Target, the DNA repair protein RecO from Rothia: MSSSALSTKSHKDIAIVLRTQPLGEADRIIILLTRERGIVHAVAKGIRRSSSKFGARLEPFMLIDVSLVAGKNLETVSQVQTRRAYTSSIMGDYSAYLTGLALVEITEQLSVYDAETYTESFNLLAGALSAIARNVHQPIDVLNSFISRMMRLSGWDIQVYQCSVCGRQEDINYFSASSSGICTSCASMVGEKLLAFSDDVKSYIDDVSSGRWEQVDSQIQQSIKLRSLELLTRYLQWHVEKPIRSIEVALKDFHAS

Starting design, a 63-residue minibinder: MNEELFKELKEFLKDNDLVVDDVIDWLEEKIGKEKAKKIYKSLSYKPKELSDEILEAFKEKIK

Folding the sequences together gives this model.
């Protein structure tokens, strides 16, 4: 028998709780974005019992210091200490809550495409959660910024001022869910259904993707933000090849606001 | 006075275990919530450049 079968390795990391799911009657699987190792699935044993030592520290959006013990298929959570309880602040604002759900779903869905950039994804997610928890920027602006930047980290940077077909930098009047900006002259040659791509939408997307918050926080019409979210969501969903349900819910809430 | 705070901020940012909230909490203590908020609202959240971005925002927004 190898001596490695007798050893137990634990390691510490900073992590964000993306989601949880039940495991049996007493346990939960915790899906974490860890700063040093990316996505980790870990069992929180006994968390559903009233005697649980974890309390609320493993709810979605929590930023934690976590100790994990290696296992065959799943790691095990051994210790948790709260760093930032984003969850409590975010739960007090329904739009922030829906936005937070979208942020963590986007993160998990793109994680298979950003294996080399998980520390950058961690920092971006932590910044976005902090921003909505502190109400520093409107949730819709944080979401639009996050989608565009996560898409760039995943290798799908969005072209707002350049035609994805011919490279022209003029008359980029159409948006393609597969390739972003398309100029008017190339639009007739593309078999894909295209969407209108107005100058104010292009300017807004460029600002949120570049983090120019002074411009973003100025008076920009809600219709521009909503249209931008629709376009970015179509682009995201085309590339991950599945719907992101939490964005649809957040979008409906932004429309009703 | 601001040069001394800037040096303190540079030293604080050398801690690789920080998240943005740690920095904002530190700034709130040193320069007050209103000035710290100005810095926080100006951050672009470029993942690889956050420390430099914070230092630049401090120089620009705090006189």
């Amino acid at each position: 028998m190898s001596s490695s079968a007798l050893s137990t390795k634990s390691h510490k990391d900073i992590a964000i709780v993306l989601r949880t799911q039940p495991l049996g009657e007493a346990d939960r699987i915790i899906i974490l974005l860890t700063r040093e190792r990316g996505i980790v699935h870990a069992v929180a044993k006994g968390i559903r019992r009233s005697s649980s030592k974890f309390g609320a520290r493993l709810e979605p959006f929590m930023l934690i210091d976590v100790s994990l013990v290696a296992g065959k298929n799943l790691e095990t959570v051994s210790q948790v200490q709260t760093r930032r309880a984003y969850t409590s602040s975010i739960m007090g604002d329904y739009s922030a809550y829906l936005t937070g759900l979208a942020l963590v779903e986007i993160t998990e869905q793109l994680s298979v495409y950003d294996a080399e950039t998980y520390t950058e994804s961690f920092n971006l997610l932590a910044g976005a959660l902090s921003a909505i928890a502190r109400n520093v920027h409107q949730p819709i602006d944080v979401l639009n910024s996050f989608i565009s930047r996560m898409m760039r980290l995943s290798g799908w940077d969005i072209q707002v001022y350049q035609c994805s077909v011919c490279g022209r930098q003029e008359d980029i009047n159409y948006f393609s869910a597969s390739s972003s900006g398309i100029c008017t002259s190339c639009a007739s040659m593309v078999g894909e259904k295209l969407l209108a791509f107005s100058d104010d939408v292009k300017s807004y997307i460029d600002d949120v993707s570049s983090g120019r918050w002074e411009q973003v926080d100025s008076q920009i019409q809600q219709s521009i933000k909503l249209r931008s979210l629709e376009l970015l969501t179509r682009y995201l969903q085309w590339h991950v090849e599945k719907p992101i349900r939490s964005i649809e819910v957040a979008l409906k809430d932004f429309h009703a606001s | 006075m601001n040069e001394e705070l800037f040096k303190e901020l540079k030293e604080f940012l050398k801690d690789n275990d920080l998240v943005v909230d740690d920095v904002i909490d530190w700034l709130e203590e040193k320069i007050g919530k209103e000035k710290a908020k100005k810095i926080y609202k100006s951050l672009s959240y470029k993942p690889k450049e956050l420390s430099d971005e914070i230092l630049e925002a401090f120089k620009e927004k705090i006189k």

The site spans a basic patch on the target (R35, R83, R84, R134), a helical face running from E120 to A131, and nearby V136, R149 and W213. The binder meets it mainly with its second and third helices and their flanking loops. Nothing here is measured: all structures and effects on binding are model predictions.

The first round changes V to A at position 20, L to R at 43 and Y to R at 45. In silico, this should lower affinity. In the starting design, binder L43 makes a backbone hydrogen bond to target W213, Y45 rests on target G127, and V20 only grazes the surface. The variant has no reliable pose. Positive charge may suit this largely nonpolar area poorly, but no mutation is tested alone.

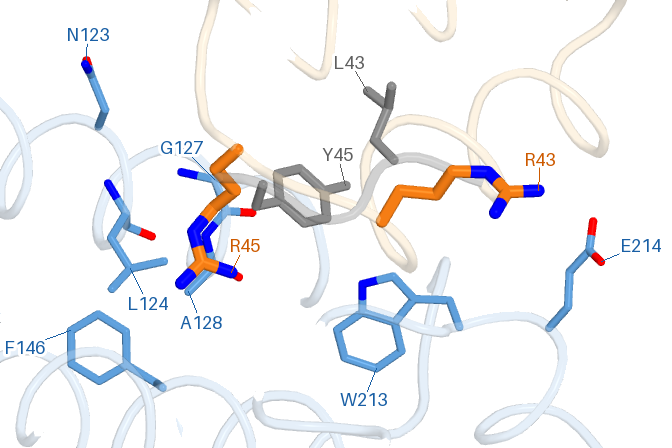
Y45R and L43R laid onto the earlier pose near target G127 and W213, with old side chains gray, new ones orange and target residues blue. The close-ups each come from a single predicted structure, whose polar contacts are dashed; some don't hold up in repeat predictions, and the text doesn't count them.

Next comes D to G at position 25. Modelled with the target, this variant is seemingly a weaker binder. Binder D25 forms salt bridges with target R84 and R134, and without it the model cannot place the binder with confidence. Glycine removes the charge and may also loosen the second helix.

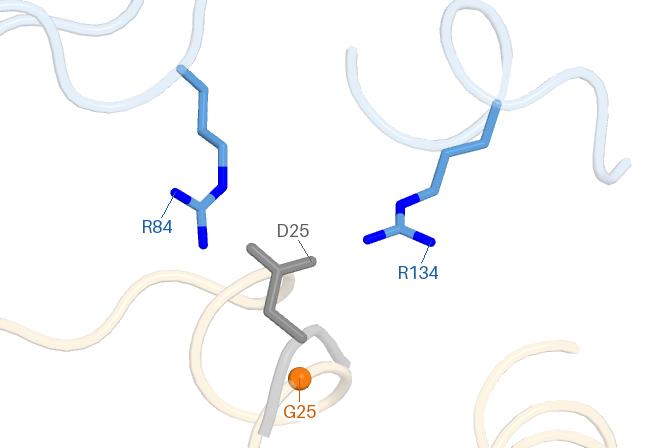
D25G with target R84 and R134.

Round 3 changes Y to H at position 40. Relative to the parent sequence, this seems to favor complex formation. Histidine gives up tyrosine's hydrogen bonds to target S130 and A131 but still packs against S130, R134 and V136. Binder K37 now reaches target V136, and binder K41 gains a backbone hydrogen bond to target H137, so the smaller ring may let the third helix settle better. H40 is carried forward.

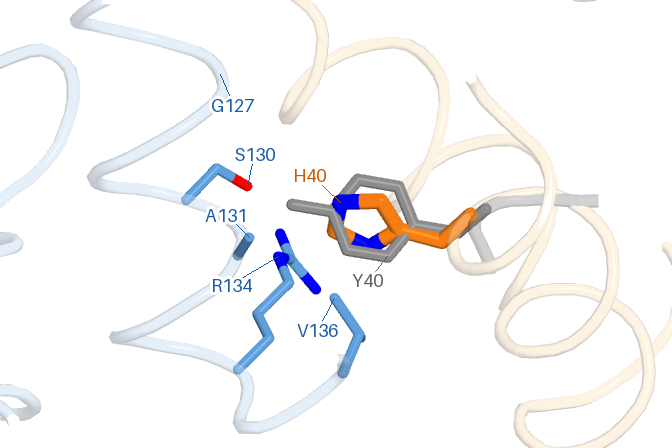
Y40H with target S130, A131, R134 and V136.

Round 4 combines N to Q at position 16, V to I at 19 and H to L at 40. This form is predicted to grip the target far less tightly, and its placement is uncertain. In the parent, binder N16 brushes target R35 and V19 sits against target L63. Longer side chains may crowd that loop, or leucine may be a poor substitute for the flat ring of H40.

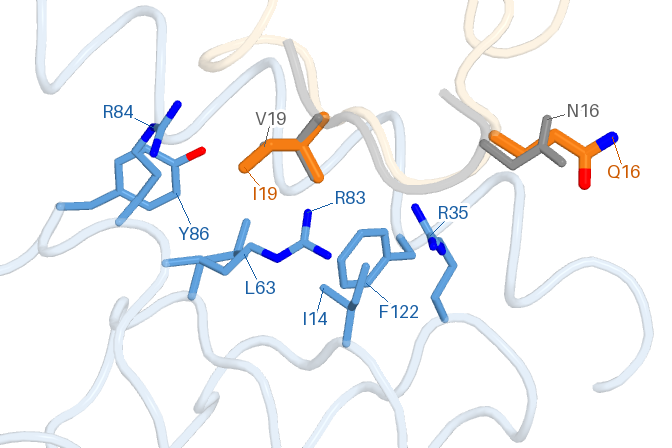
V19I and N16Q with target I14, R35, L63 and F122.

Round 5 pairs D to E at position 25 with L to F at 43. In silico, the pair should lower affinity. Binder E25 keeps the salt bridges to target R84 and R134, but F43 lacks leucine's backbone bond to target W213. Binder D22 also loses target R83, and H40 loses target S130. Either larger side chain could be nudging the binder out of position.

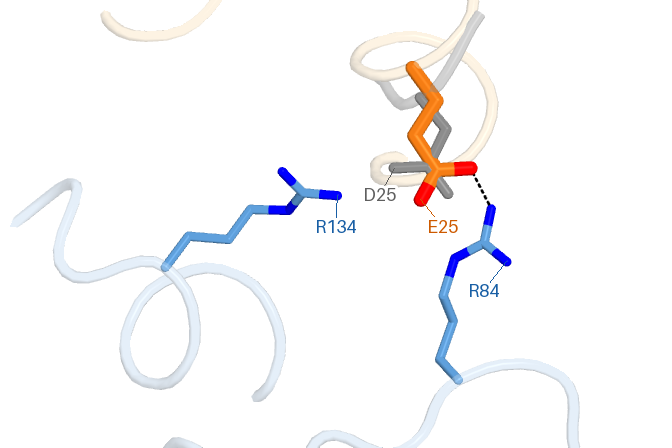
D25E with target R84 and R134.

Round 6 changes S to N at position 44 and E to D at 53. The modelled variant is seemingly a stronger binder. Binder N44 keeps serine's backbone bond to target R149 and adds hydrogen bonds to R149 and the backbone of target S210 and G211, as suits an amide that both donates and accepts. Position 53 has no lasting contact either way, so N44 is the likelier cause, though it is not isolated. Both mutations join the parent sequence.

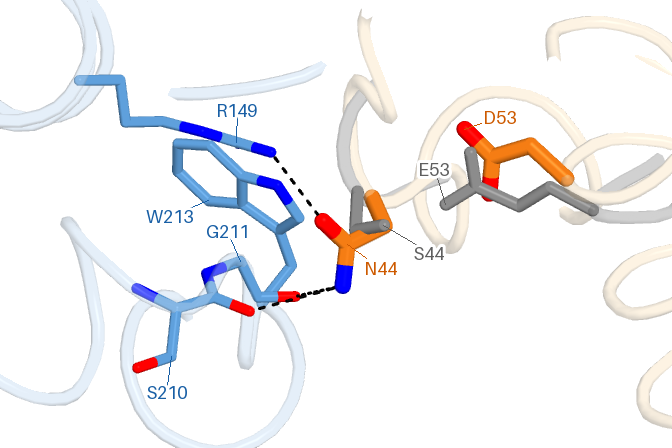
S44N and E53D, with target R149, S210, G211 and W213.

Round 7 changes S to L at position 42. The mutation seems to strongly disfavor complex formation. Binder S42 has no persistent contact with the target, yet the variant yields no dependable pose. The contacts do not explain this; leucine might disturb the end of the third helix.

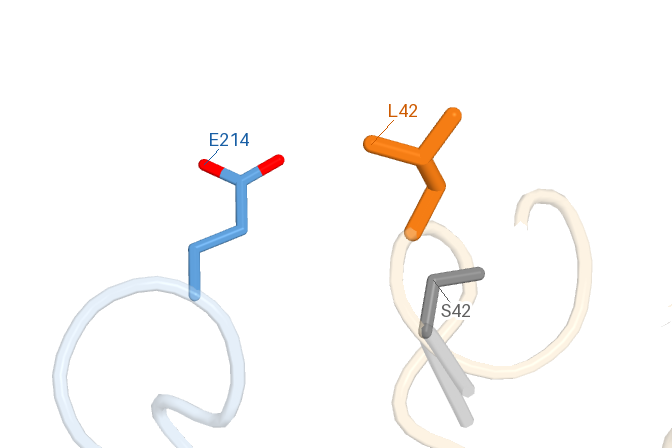
S42L laid onto the earlier pose, with target E214.

Round 8 changes I to V at position 24 and L to Q at 43. The expected grip on the target is much looser, with no settled pose. Binder I24 packs against target R134, which valine may be too short to do. Binder L43 bonds to target W213 through its backbone, so glutamine could matter by reshaping the loop.

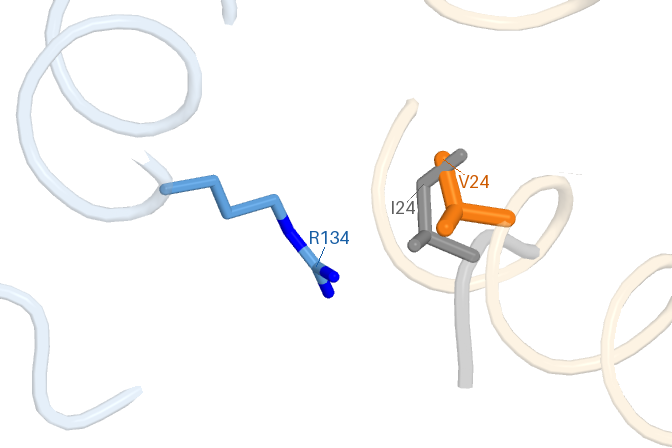
I24V with target R134.

Round 9 brings D to R at position 22, Y to F at 45 and P to E at 47. In silico, affinity should fall sharply. Binder R22 replaces a salt bridge to target R83 with like charges side by side. F45 stays on target G127 but loses W213 and the backbone bond to R149. Binder E47 gains a salt bridge to target R152 while giving up proline's packing on L124. Repulsion is a plausible cause, though the effects cannot be separated.

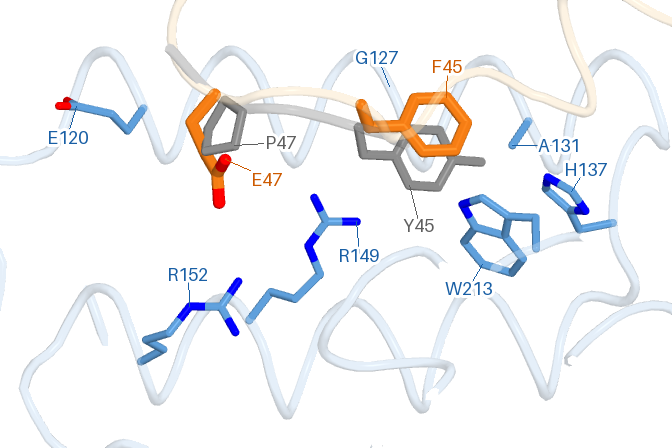
Y45F and P47E with target E120, G127, R149, R152 and W213.

Round 10 changes D to I at position 17 and D to E at 21. This variant is seemingly a much weaker binder, and the model finds no trustworthy pose. Isoleucine cannot make binder D17's salt bridge to target R35. Binder D21 hydrogen-bonds to target Y86 and S130 and pairs with R134, a network that glutamate may be too long to fit.

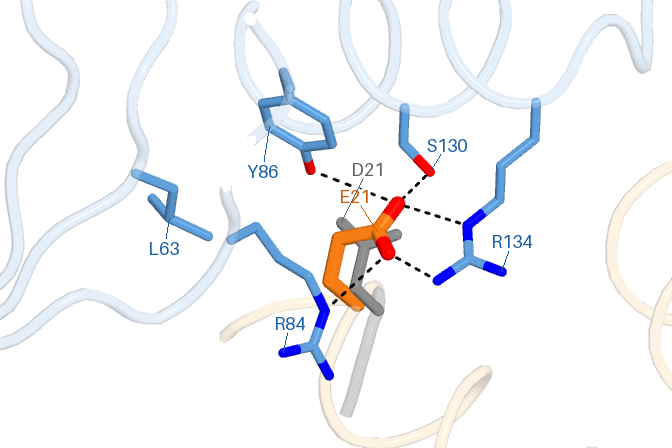
D21E with target R84, Y86, S130 and R134.

Round 11 changes Y to W at position 45. This seems to leave complex formation about unaffected. The larger ring spreads from target G127 and W213 onto L124, A128, A131 and V142. However, its backbone bond to target R149 disappears, and binder N44 loses hydrogen bonds to target R149 and S210, perhaps cancelling the gain. The parent sequence stays.

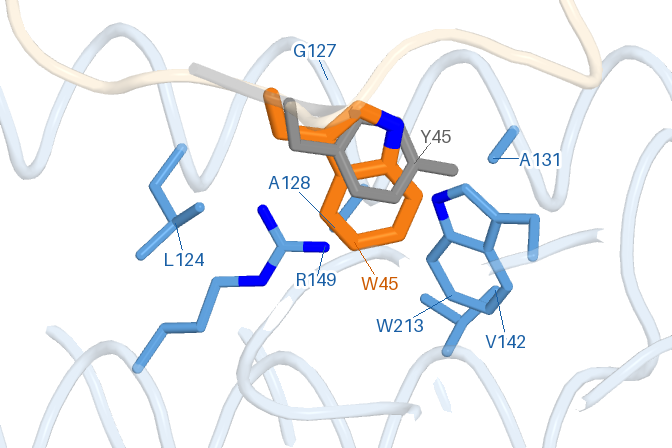
Y45W with target L124, G127, A128, A131, V142 and W213.

Round 12 combines V to I at position 20, K to E at 38 and Y to W at 45. This form is predicted to grip more tightly. Binder W45 again covers the nonpolar patch, now without N44 losing bonds. Binder I20 only skims target A126, G127 and S130, as valine does, and position 38 has no steady contact. Since W45 alone changes little, one or both companions appear to matter, though their contacts do not show how. All three are kept.

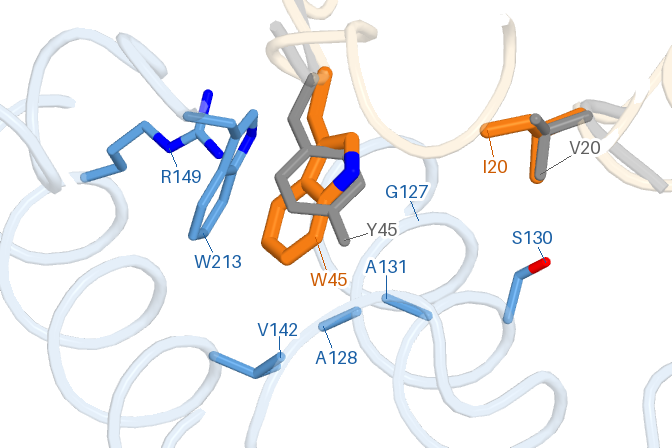
Y45W and V20I with target G127, S130, A131, V142 and W213.

Round 13 changes H to A at position 40 and P to R at 47. In silico, this should lower affinity greatly. Binder A40 loses the packing on target S130 and R134 and hardly reaches V136. Binder R47 leaves target E120 and L124 and lies near the like charge of target R35, suggesting a shifted binder. Lost packing and repulsion may both contribute.

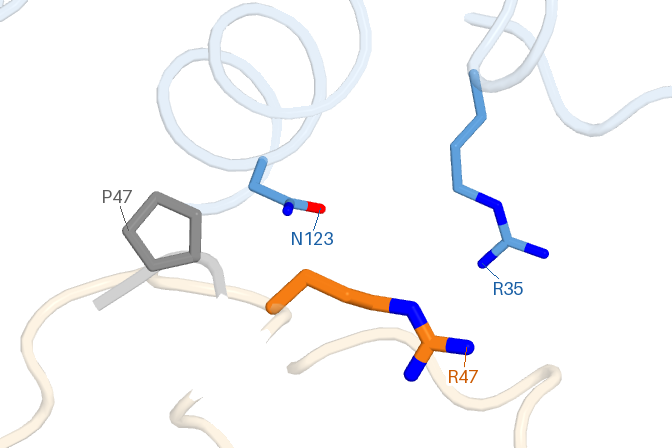
P47R with target R35 and N123, the old binder laid onto the new pose.

Round 14 changes E to K at position 4 and L to W at 18. The modelled variant is seemingly a stronger binder. Position 4 has no regular target contact, and binder W18 keeps leucine's backbone bond to target R35. Binder D17 switches its salt bridge from target R35 to R83, V19 gains target I14, and W45 recovers its backbone bond to target R149. The benefit looks indirect and cannot be assigned to either mutation. Both are carried forward.

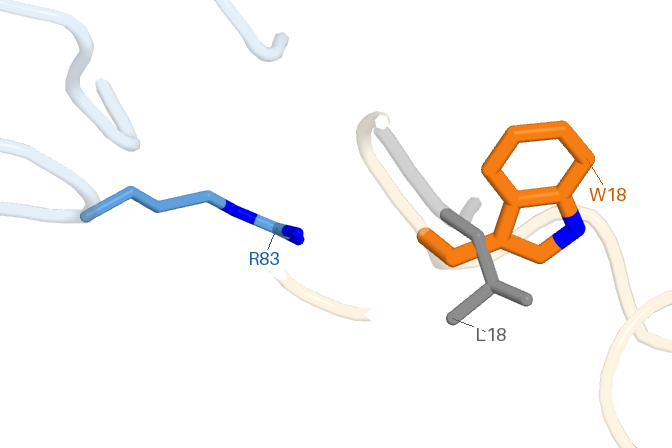
L18W with target R83.

Round 15 changes K to N at position 46. Relative to the parent sequence, complex formation seems about unaffected. Either residue only brushes target R149, while binder N44 trades packing on target G211 for a hydrogen bond to R149. The mutation is not kept.

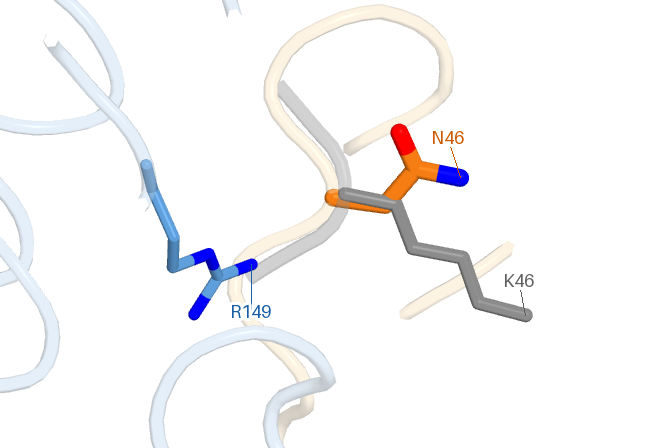
K46N with target R149.

The best design comes from round 14 and carries E4K, L18W, V20I, K38E, Y40H, S44N, Y45W and E53D. It is predicted to bind far better than the start, with a confidently modelled interface.

Final sequence: MNEKLFKELKEFLKDNDWVIDDVIDWLEEKIGKEKAKEIHKSLNWKPKELSDDILEAFKEKIK

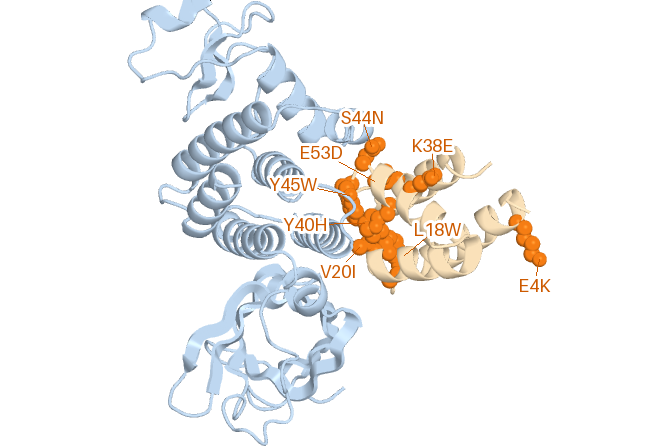
The final complex, with the target pale blue, the binder pale orange and side chains that differ from the start as orange spheres.

Against this target, the predictions favor acidic binder residues at 17, 21, 22, 25 and 28 facing target R83, R84 and R134, with binder V19 and I24 packing alongside. They prefer histidine to tyrosine at 40, against target S130, R134 and V136. In the following binder loop, they favor L43 by target W213, an amide at 44 by R149, a large aromatic at 45 over G127, and P47 on E120 and L124, although tryptophan at 45 helps only in combination. They argue against glycine at 25 and leucine at 42. With less certainty, because these mutations come in groups, they also discourage positive charge at 22, 45 or 47, lengthening D21 or D25, losing the ring at 40, and replacing L43.